A binder for this site faces a mixed chemical problem: it has to cover exposed hydrophobic and aromatic side chains while accommodating the acidic groups and bare loop backbone beside them. The target is a THUMP domain-containing protein from Bacillota, possibly just one domain of it, and the binder is a 93-residue minibinder. All structures and binding outcomes here are computed predictions, and none has been measured in an assay.

The target sequence is: MSELQLIATSAFGIESVVARELKWLGYGDQQVENGKVTFAGDEEAICRANIWLRTADRVLVKMGEFDALTFDELFEGTKALPWDEWLPEDAEFPVNGKSVDSKLASVPDCQAIVKKAIVEKMKQRYKRQWFEESGPLYRIEVSLLKDRATLAIDTSP

The starting binder is: RRKITLLDILRFVNRVMYLFPGSSEFSELRERAEEFLENGDDEEDEEEAEEILEEILEKMRKAVKSKPSKFIRRLFEALAELYEEAKEERRRR

The two are predicted to dock like this:
């Protein structure tokens, strides 16, 4: 049974309220951090969290996390994730990023490397040289904190 | 309070149509859902919400079949299960 790691983001200072709401929904396997609560769930949890959470800003699906001290590490770590299982062939996937206390400090460069890695992964699945990105919208988030990269897909409209 | 209504599902589905292949083809259904949500009444609203949801979910089902991904297929399955759950809860009331 596939279990996802989900992230409910919140304003600073109200993470415990989000965690309590998630517990009420039945999602007690959580990790509370500044600005987010990570919890385990499946696709029904994505739906229920988006419908019921009052205090969360966004609900993301965590694709993975890994150490990234160089752009090569960011590229390879991103490419290893199963983007082809998540993104339809015609998906538009803009990348938004942030970097805090990390050697990879250039947000535009991190965004470009992540985009390139996703494209390379999609090429392996679909045997294409180029992707139109004319279809459904999948917002990708890359976050670097103390040299650790977290990749996620935003499921919140 | 903890029970999901057809209206809850319609609001969510209307917001996440963008994740489904062929989302540009949903524009008429999106507009119909938006107009309905702006003007609705609880009892008659759920009957019309069910009609709108049936059309949206059928279109989503076809989109998933034509351009499948593991995620979008599983998301659709979860939505369909929640929809059936909400219909059963409505029958009890």
């Amino acid at each position: 049974m596939s279990e996802l790691q989900l992230i409910a983001t919140s304003a600073f200072g109200i993470e415990s309220v989000v965690a309590r709401e998630l517990k009420w929904l039945g999602y007690g396997d959580q990790q509370v951090e500044n600005g987010k609560v990570t919890f385990a769930g499946d696709e029904e949890a994505i739906c229920r969290a988006n419908i019921w959470l009052r205090t969360a800003d966004r609900v993301l699906v965590k694709m993975g996390e890994f150490d990234a001290l160089t752009f090569d590490e960011l590229f390879e770590g991103t490419k290893a994730l199963p983007w082809d299982e998540w993104l339809p062939e015609d998906a538009e996937f803009p990348v938004n990023g942030k970097s805090v206390d990390s050697k990879l400090a250039s947000v535009p460069d991190c965004q470009a490397i992540v985009k390139k890695a996703i494209v390379e992964k999609m090429k392996q699945r679909y045997k294409r040289q180029w992707f139109e990105e004319s279809g459904p919208l999948y917002r990708i988030e890359v976050s670097l904190l103390k040299d650790r990269a977290t990749l996620a897909i935003d499921t919140s409209p | 309070r903890r029970k999901i209504t057809l209206l809850d599902i319609l609001r969510f589905v209307n917001r996440v149509m963008y994740l489904f292949p062929g989302s540009s083809e949903f524009s008429e259904l999106r507009e119909r859902a938006e107009e309905f949500l702006e003007n609705g009444d609880d009892e008659e609203d759920e009957e019309e919400a069910e009609e709108i949801l049936e059309e949206i979910l059928e279109k989503m089902r076809k989109a998933v079949k034509s351009k499948p991904s593991k995620f979008i297929r599983r998301l659709f399955e979860a939505l369909a299960e929640l929809y059936e759950e909400a219909k059963e809860e409505r029958r009890r009331r």

At the outset, the binder's first helix runs from the target's Ile51 to Tyr138 and Pro157, while its fourth helix lies against the target's Glu43, Cys47 and Trp86. Each step mutates the working design, meaning the best binder so far, and is compared with it.

What does R2I+D8E+F71L+E85M do to the interaction with the target? It is predicted to loosen it greatly. In the binder's fourth helix, Phe71 reaches the target's Glu43, Ile46, Trp86 and Tyr138 and forms a backbone hydrogen bond with the target's Glu85. The smaller leucine keeps only the two aromatic neighbors, and the preceding binder loop loses contacts too. That may contribute, though four simultaneous mutations leave the cause open.

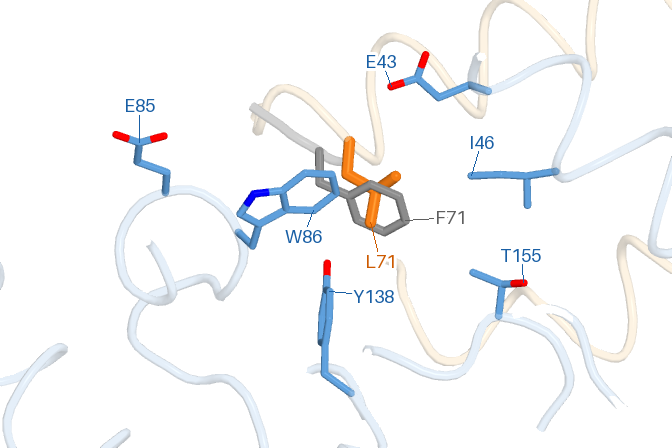
F71L near the target's Ile46, Trp86 and Tyr138, with the old side chain gray, the new one orange and target residues blue. Only one of the repeated predictions is pictured each time, with dashes for its possible hydrogen bonds; a bond that most other predictions lack is treated as absent in the text.

What is the verdict on I4F+R15Y+F20R+L79I? Strongly detrimental, in the prediction. Near the binder's N-terminus, the larger Phe4 extends its packing from the target's Trp52 to Arg48 and Ile51. However, binder residues 18 and 19 lose their hydrogen bonds to the target's Leu137 and Tyr138, and Ile79 only grazes the target's Cys47. The local gain apparently cannot offset these losses.

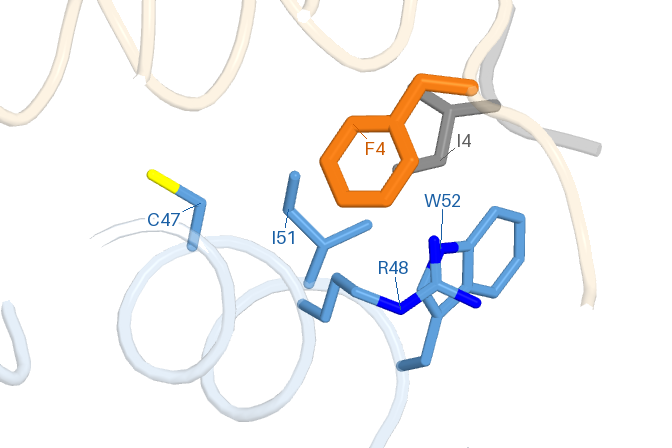
I4F beside the target's Arg48, Ile51 and Trp52.

Does R15I+F71M+R74N+L75R do anything to binding at all? Yes, predicted binding weakens sharply, and the binder can no longer be placed reliably. Three mutations alter the fourth helix where it meets the target's Glu43, but without a trustworthy structure no new contact can explain the result.

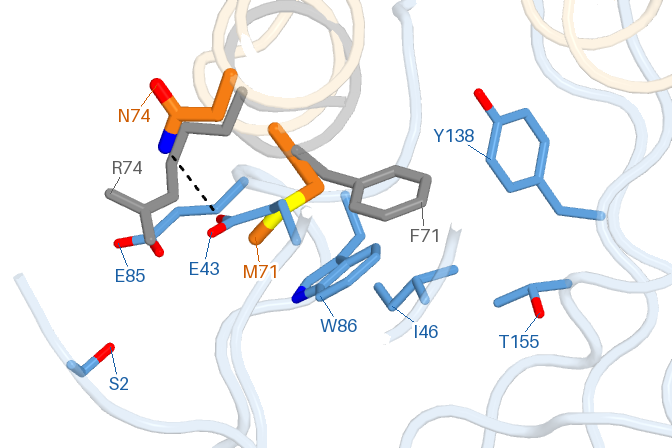
F71M and R74N with the target's Glu43, Ile46 and Trp86.

How does P21L affect the interaction? It tightens the modelled interaction and enters the working design. Pro21, in the loop after the binder's first helix, rests on the target's Pro88, whereas leucine only brushes Gly135 and Pro136. The gains lie elsewhere: binder Tyr18 adds packing on the target's Leu137 and a hydrogen bond to the Asp154 backbone, and binder Ile4 reaches the target's Ile51. Removing the rigid proline may let the helix settle differently.

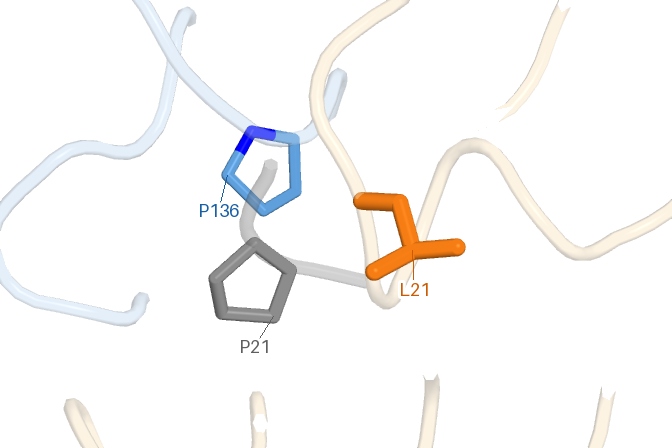
P21L near the target's Pro136, with the old binder laid onto the new pose.

And the verdict on I4P+Y18R? Detrimental, by the prediction. Binder Pro4 retains the target's Trp52 but gives up Arg48 and Ile51. Binder Arg18 makes no lasting contact where tyrosine lay against the target's Leu137, Ser156 and Pro157, and binder Leu19 lets go of the target's Tyr138. Either mutation could be responsible.

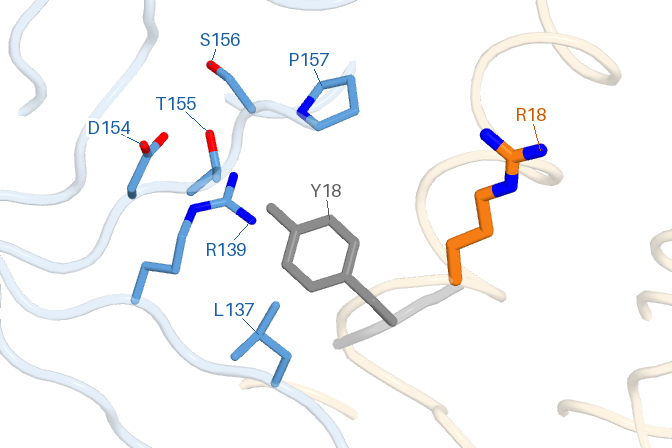
Y18R beside the target's Leu137, Asp154, Ser156 and Pro157.

Does M17A+F71H change binding? Yes, it strengthens predicted binding, and both mutations carry forward. Binder position 17 has no lasting target contact before or after. His71 gives up phenylalanine's packing on the target's Ile46 and Tyr138, but stays against Trp86 and hydrogen-bonds to Glu43. A polar ring plausibly suits this border between aromatic and acidic groups, although its effect is not separated from that of M17A.

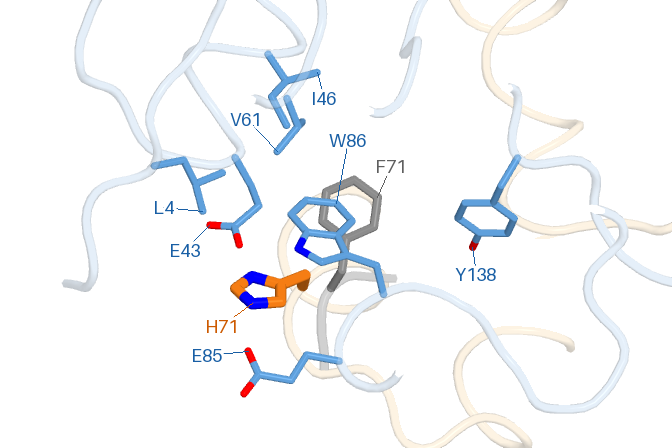
F71H among the target's Glu43, Glu85, Trp86 and Tyr138.

What does I9V+F12E+V16I+L57F do to the interaction? Nothing notable; the predicted interaction holds, and the working design stays. In the binder's first helix, Glu12 loses phenylalanine's contact with the target's Cys47, but still packs on Asn50 and Ile51 and adds a hydrogen bond to Asn50. The other three positions touch the target lightly or not at all.

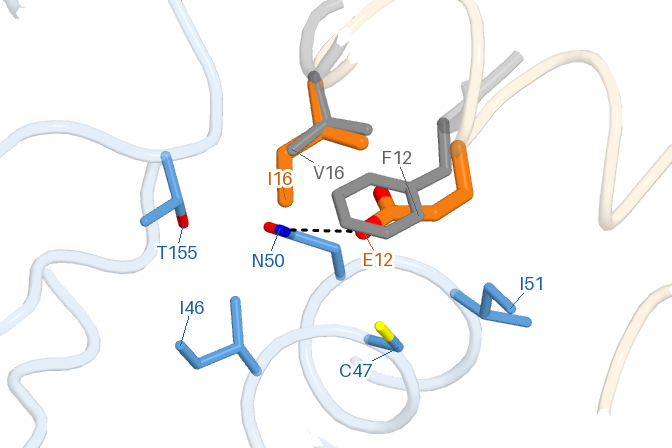
F12E and V16I facing the target's Cys47, Asn50, Ile51 and Thr155.

What is the verdict on R1P+K3P+L19M+P68H? Beneficial, as modelled, so all four join the working design. Binder Arg1 sits near the target's like-charged Arg48, whereas Pro1 packs on Leu25 and Trp52, and binder Arg2 gains a backbone hydrogen bond to that tryptophan. Met19 keeps leucine's hold on the target's Tyr138 and adds Thr155. In the loop before the fourth helix, His68 meets the target's Pro88 and Pro136, where proline made no stable contact. Pro3 stays clear of the target. The credit belongs to the group.

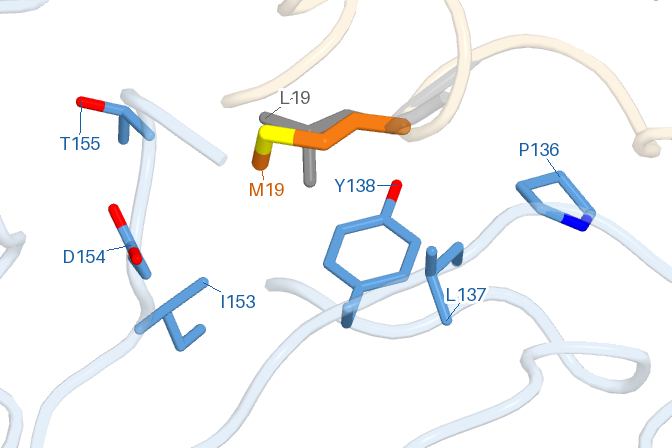
L19M beside the target's Tyr138 and Thr155.

Does F12E alone do anything to binding? Not really, it is predicted to be neutral and is not kept. Glutamate packs on the target's Cys47, Asn50 and Ile51, as phenylalanine does, and hydrogen-bonds to Asn50. An aromatic ring therefore seems unnecessary here, perhaps because glutamate's methylene groups supply some cover while its tip finds a polar partner.

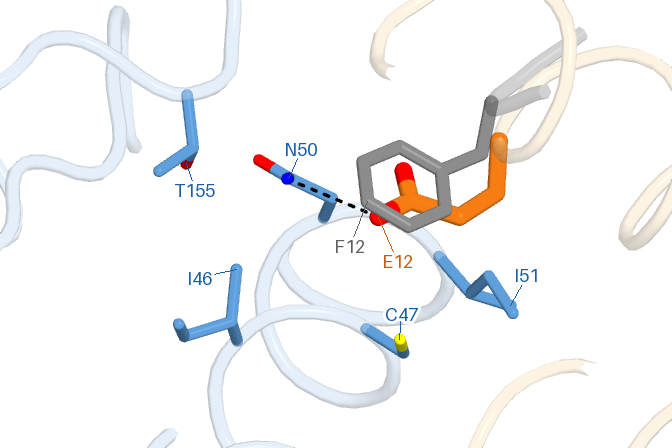
F12E against the target's Cys47, Asn50 and Ile51.

What does A78S do to the interaction? Little; the modelled interaction holds, and alanine stays. Both small side chains fit between the binder's fourth helix and the target's Glu44. Serine adds a hydrogen bond to that residue's backbone, but binder Leu82 slips off the target's Cys47, possibly cancelling any benefit.

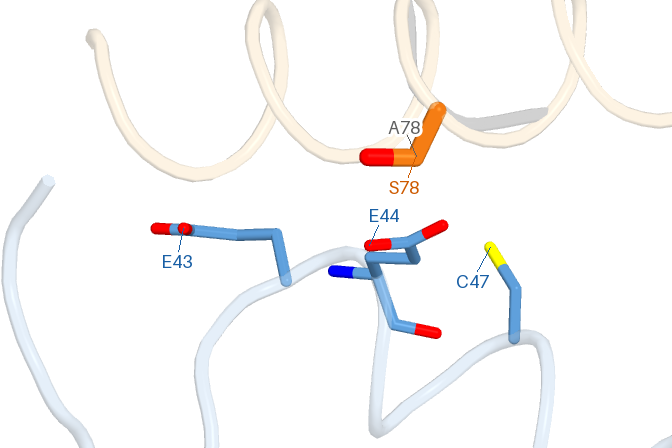
A78S near the target's Glu43, Glu44 and Cys47.

Your verdict on V13L+M19L+H68P+L79Y? The prediction is strongly detrimental. Binder Leu19 makes the same contacts as methionine, and positions 13 and 79 remain marginal. Restoring Pro68, however, removes the packing on the target's Pro88 and Pro136. The binder's N-terminal region also loses contacts with the target's Leu25, Ile51 and Trp52, so the damage cannot be pinned on one site.

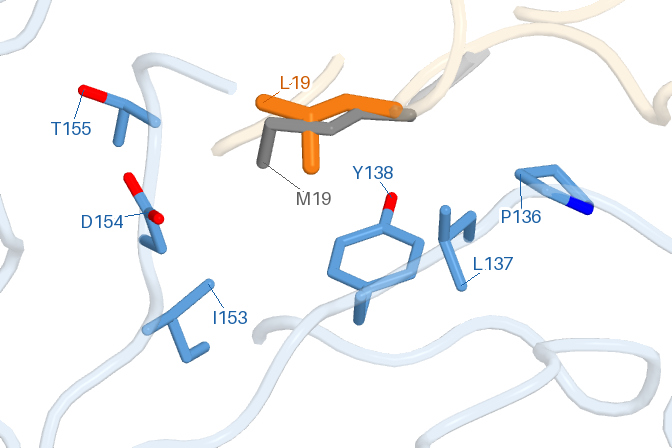
M19L near the target's Tyr138 and Thr155.

Does F12Y+V16N make any difference to binding? Yes, it is expected to weaken it. Binder Tyr12 keeps phenylalanine's three partners, and Asn16 turns valine's glancing touch on the target's Thr155 into a hydrogen bond with its backbone. Farther away, binder Arg2 and Ser69 stop packing on the target's Trp52 and Trp86, respectively. The local contacts do not explain the decline.

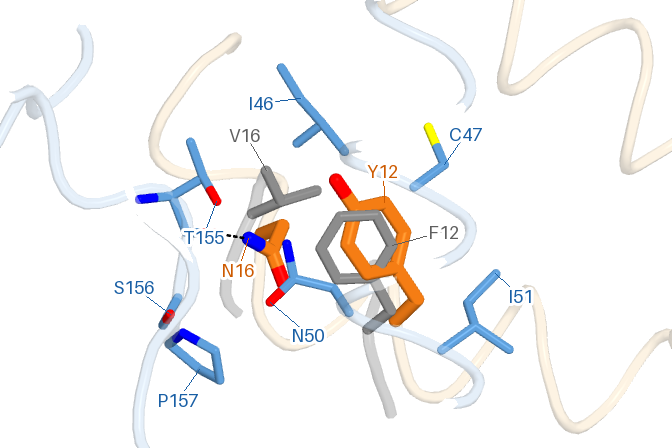
F12Y and V16N with the target's Asn50, Ile51 and Thr155.

How does H68G+S69T+L79Y+E81K affect the interaction? It loosens it, according to the prediction. Binder Thr69 spreads across the target's Glu85 to Pro88, Tyr79 packs on its Cys47, and Lys81 forms a salt bridge with its Glu44. Against this, Gly68 abandons both target prolines, and the binder's N-terminus loses its hydrogen bond to the target's Trp52. Glycine's missing side chain and added flexibility may outweigh the new contacts.

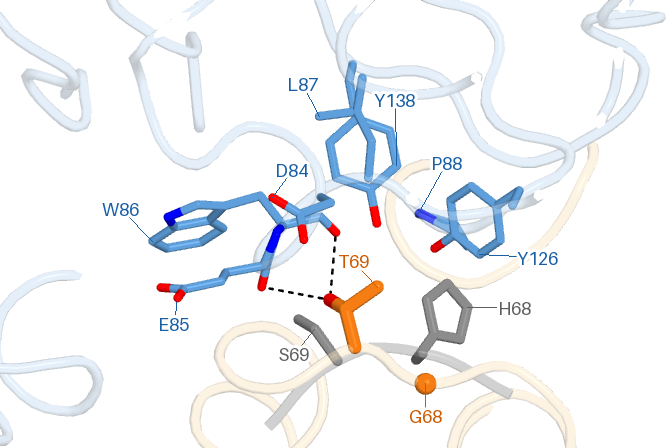
S69T and H68G beside the target's Glu85, Trp86 and Pro88.

What is the verdict on M19K+L82V? Detrimental, as computed. Binder Lys19 leaves the target's Tyr138 and Thr155 for Leu137 and the Ser156 backbone, bringing its positive charge close to the target's Arg139. The shorter Val82 loses leucine's packing on the target's Cys47. Charge repulsion and reduced hydrophobic cover are both plausible costs.

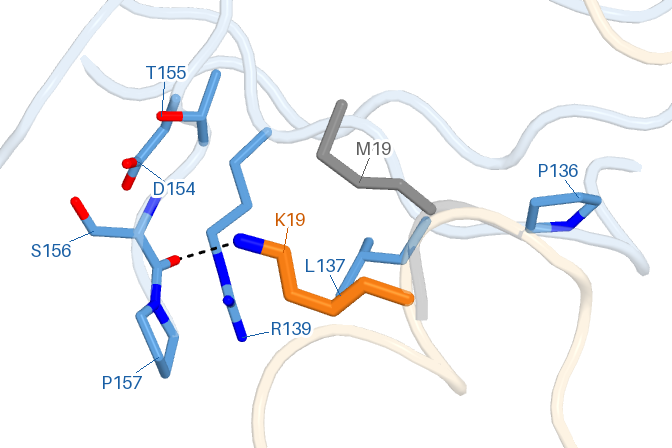
M19K near the target's Leu137, Arg139 and Ser156.

Does Y18F do anything to binding? Not really; the predicted effect is neutral, and tyrosine stays. Binder Phe18 loses the packing on the target's Leu137 but preserves the hydrogen bond between their backbones. The tyrosine hydroxyl thus appears dispensable in this pose.

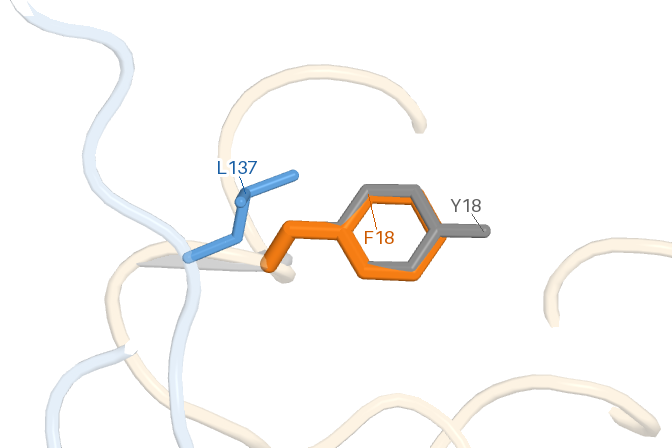
Y18F beside the target's Leu137.

What does F12N+L21F+H71N+L82G do to the interaction? It is predicted to loosen it severely. Binder Asn12 hydrogen-bonds to the target's Cys47 backbone but stops packing on Asn50, while Phe21 remains peripheral. Asn71 preserves the hydrogen bond to the target's Glu43 and the contact with Trp86, yet loses histidine's packing on Glu85. Gly82 leaves the target altogether, and several N-terminal contacts vanish. Keeping the Glu43 bond is evidently not enough to offset these changes.

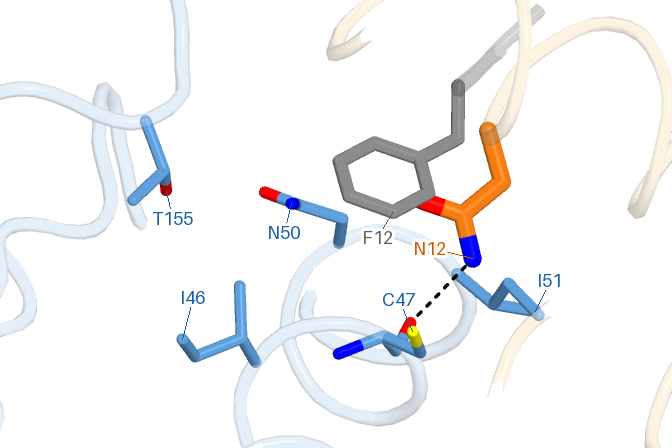
F12N among the target's Cys47, Asn50 and Ile51.

The best design overall carries R1P+K3P+M17A+L19M+P21L+P68H+F71H. It is predicted to bind far better than the starting design, with a confidently modelled interface.

Its sequence is: PRPITLLDILRFVNRVAYMFLGSSEFSELRERAEEFLENGDDEEDEEEAEEILEEILEKMRKAVKSKHSKHIRRLFEALAELYEEAKEERRRR

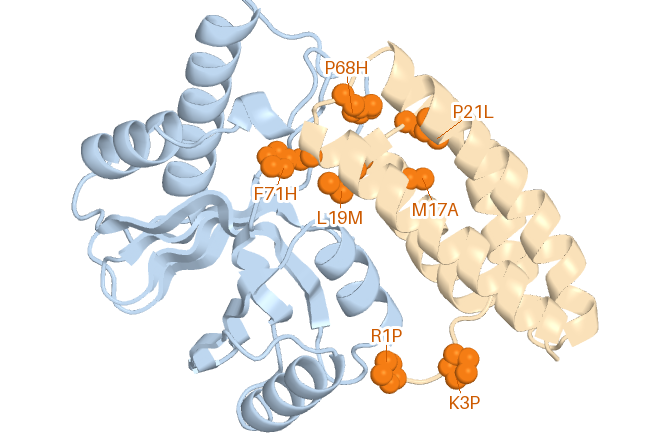
The final complex, with the target pale blue, the binder pale orange and side chains that differ from the start as orange spheres.

For this target, the predictions favor nonpolar cover of its Leu25, Ile51 and Trp52 by binder Pro1 and Ile4, supported by a backbone hydrogen bond from binder position 2. Along the binder's first helix, position 12 accepts phenylalanine or glutamate against the target's Asn50 and Ile51. Position 18 accepts tyrosine or phenylalanine, with its backbone bonded to the target's Leu137, and position 19 suits an uncharged, hydrophobic side chain against the target's Tyr138. Just beyond, leucine is preferred to proline at 21.

On the other side, the favored design places histidine at 68 against the target's Pro88 and Pro136, and histidine at 71 between its Glu43 and Trp86. A small residue at 78 faces the target's Glu44, and leucine at 82 covers its Cys47. The predictions advise against positive charges at 18 or 19, proline or glycine at 68, and shorter side chains at 82, though each warning comes from combined mutations. They also give little reason to add a hydrogen bond or salt bridge when existing packing is lost in exchange.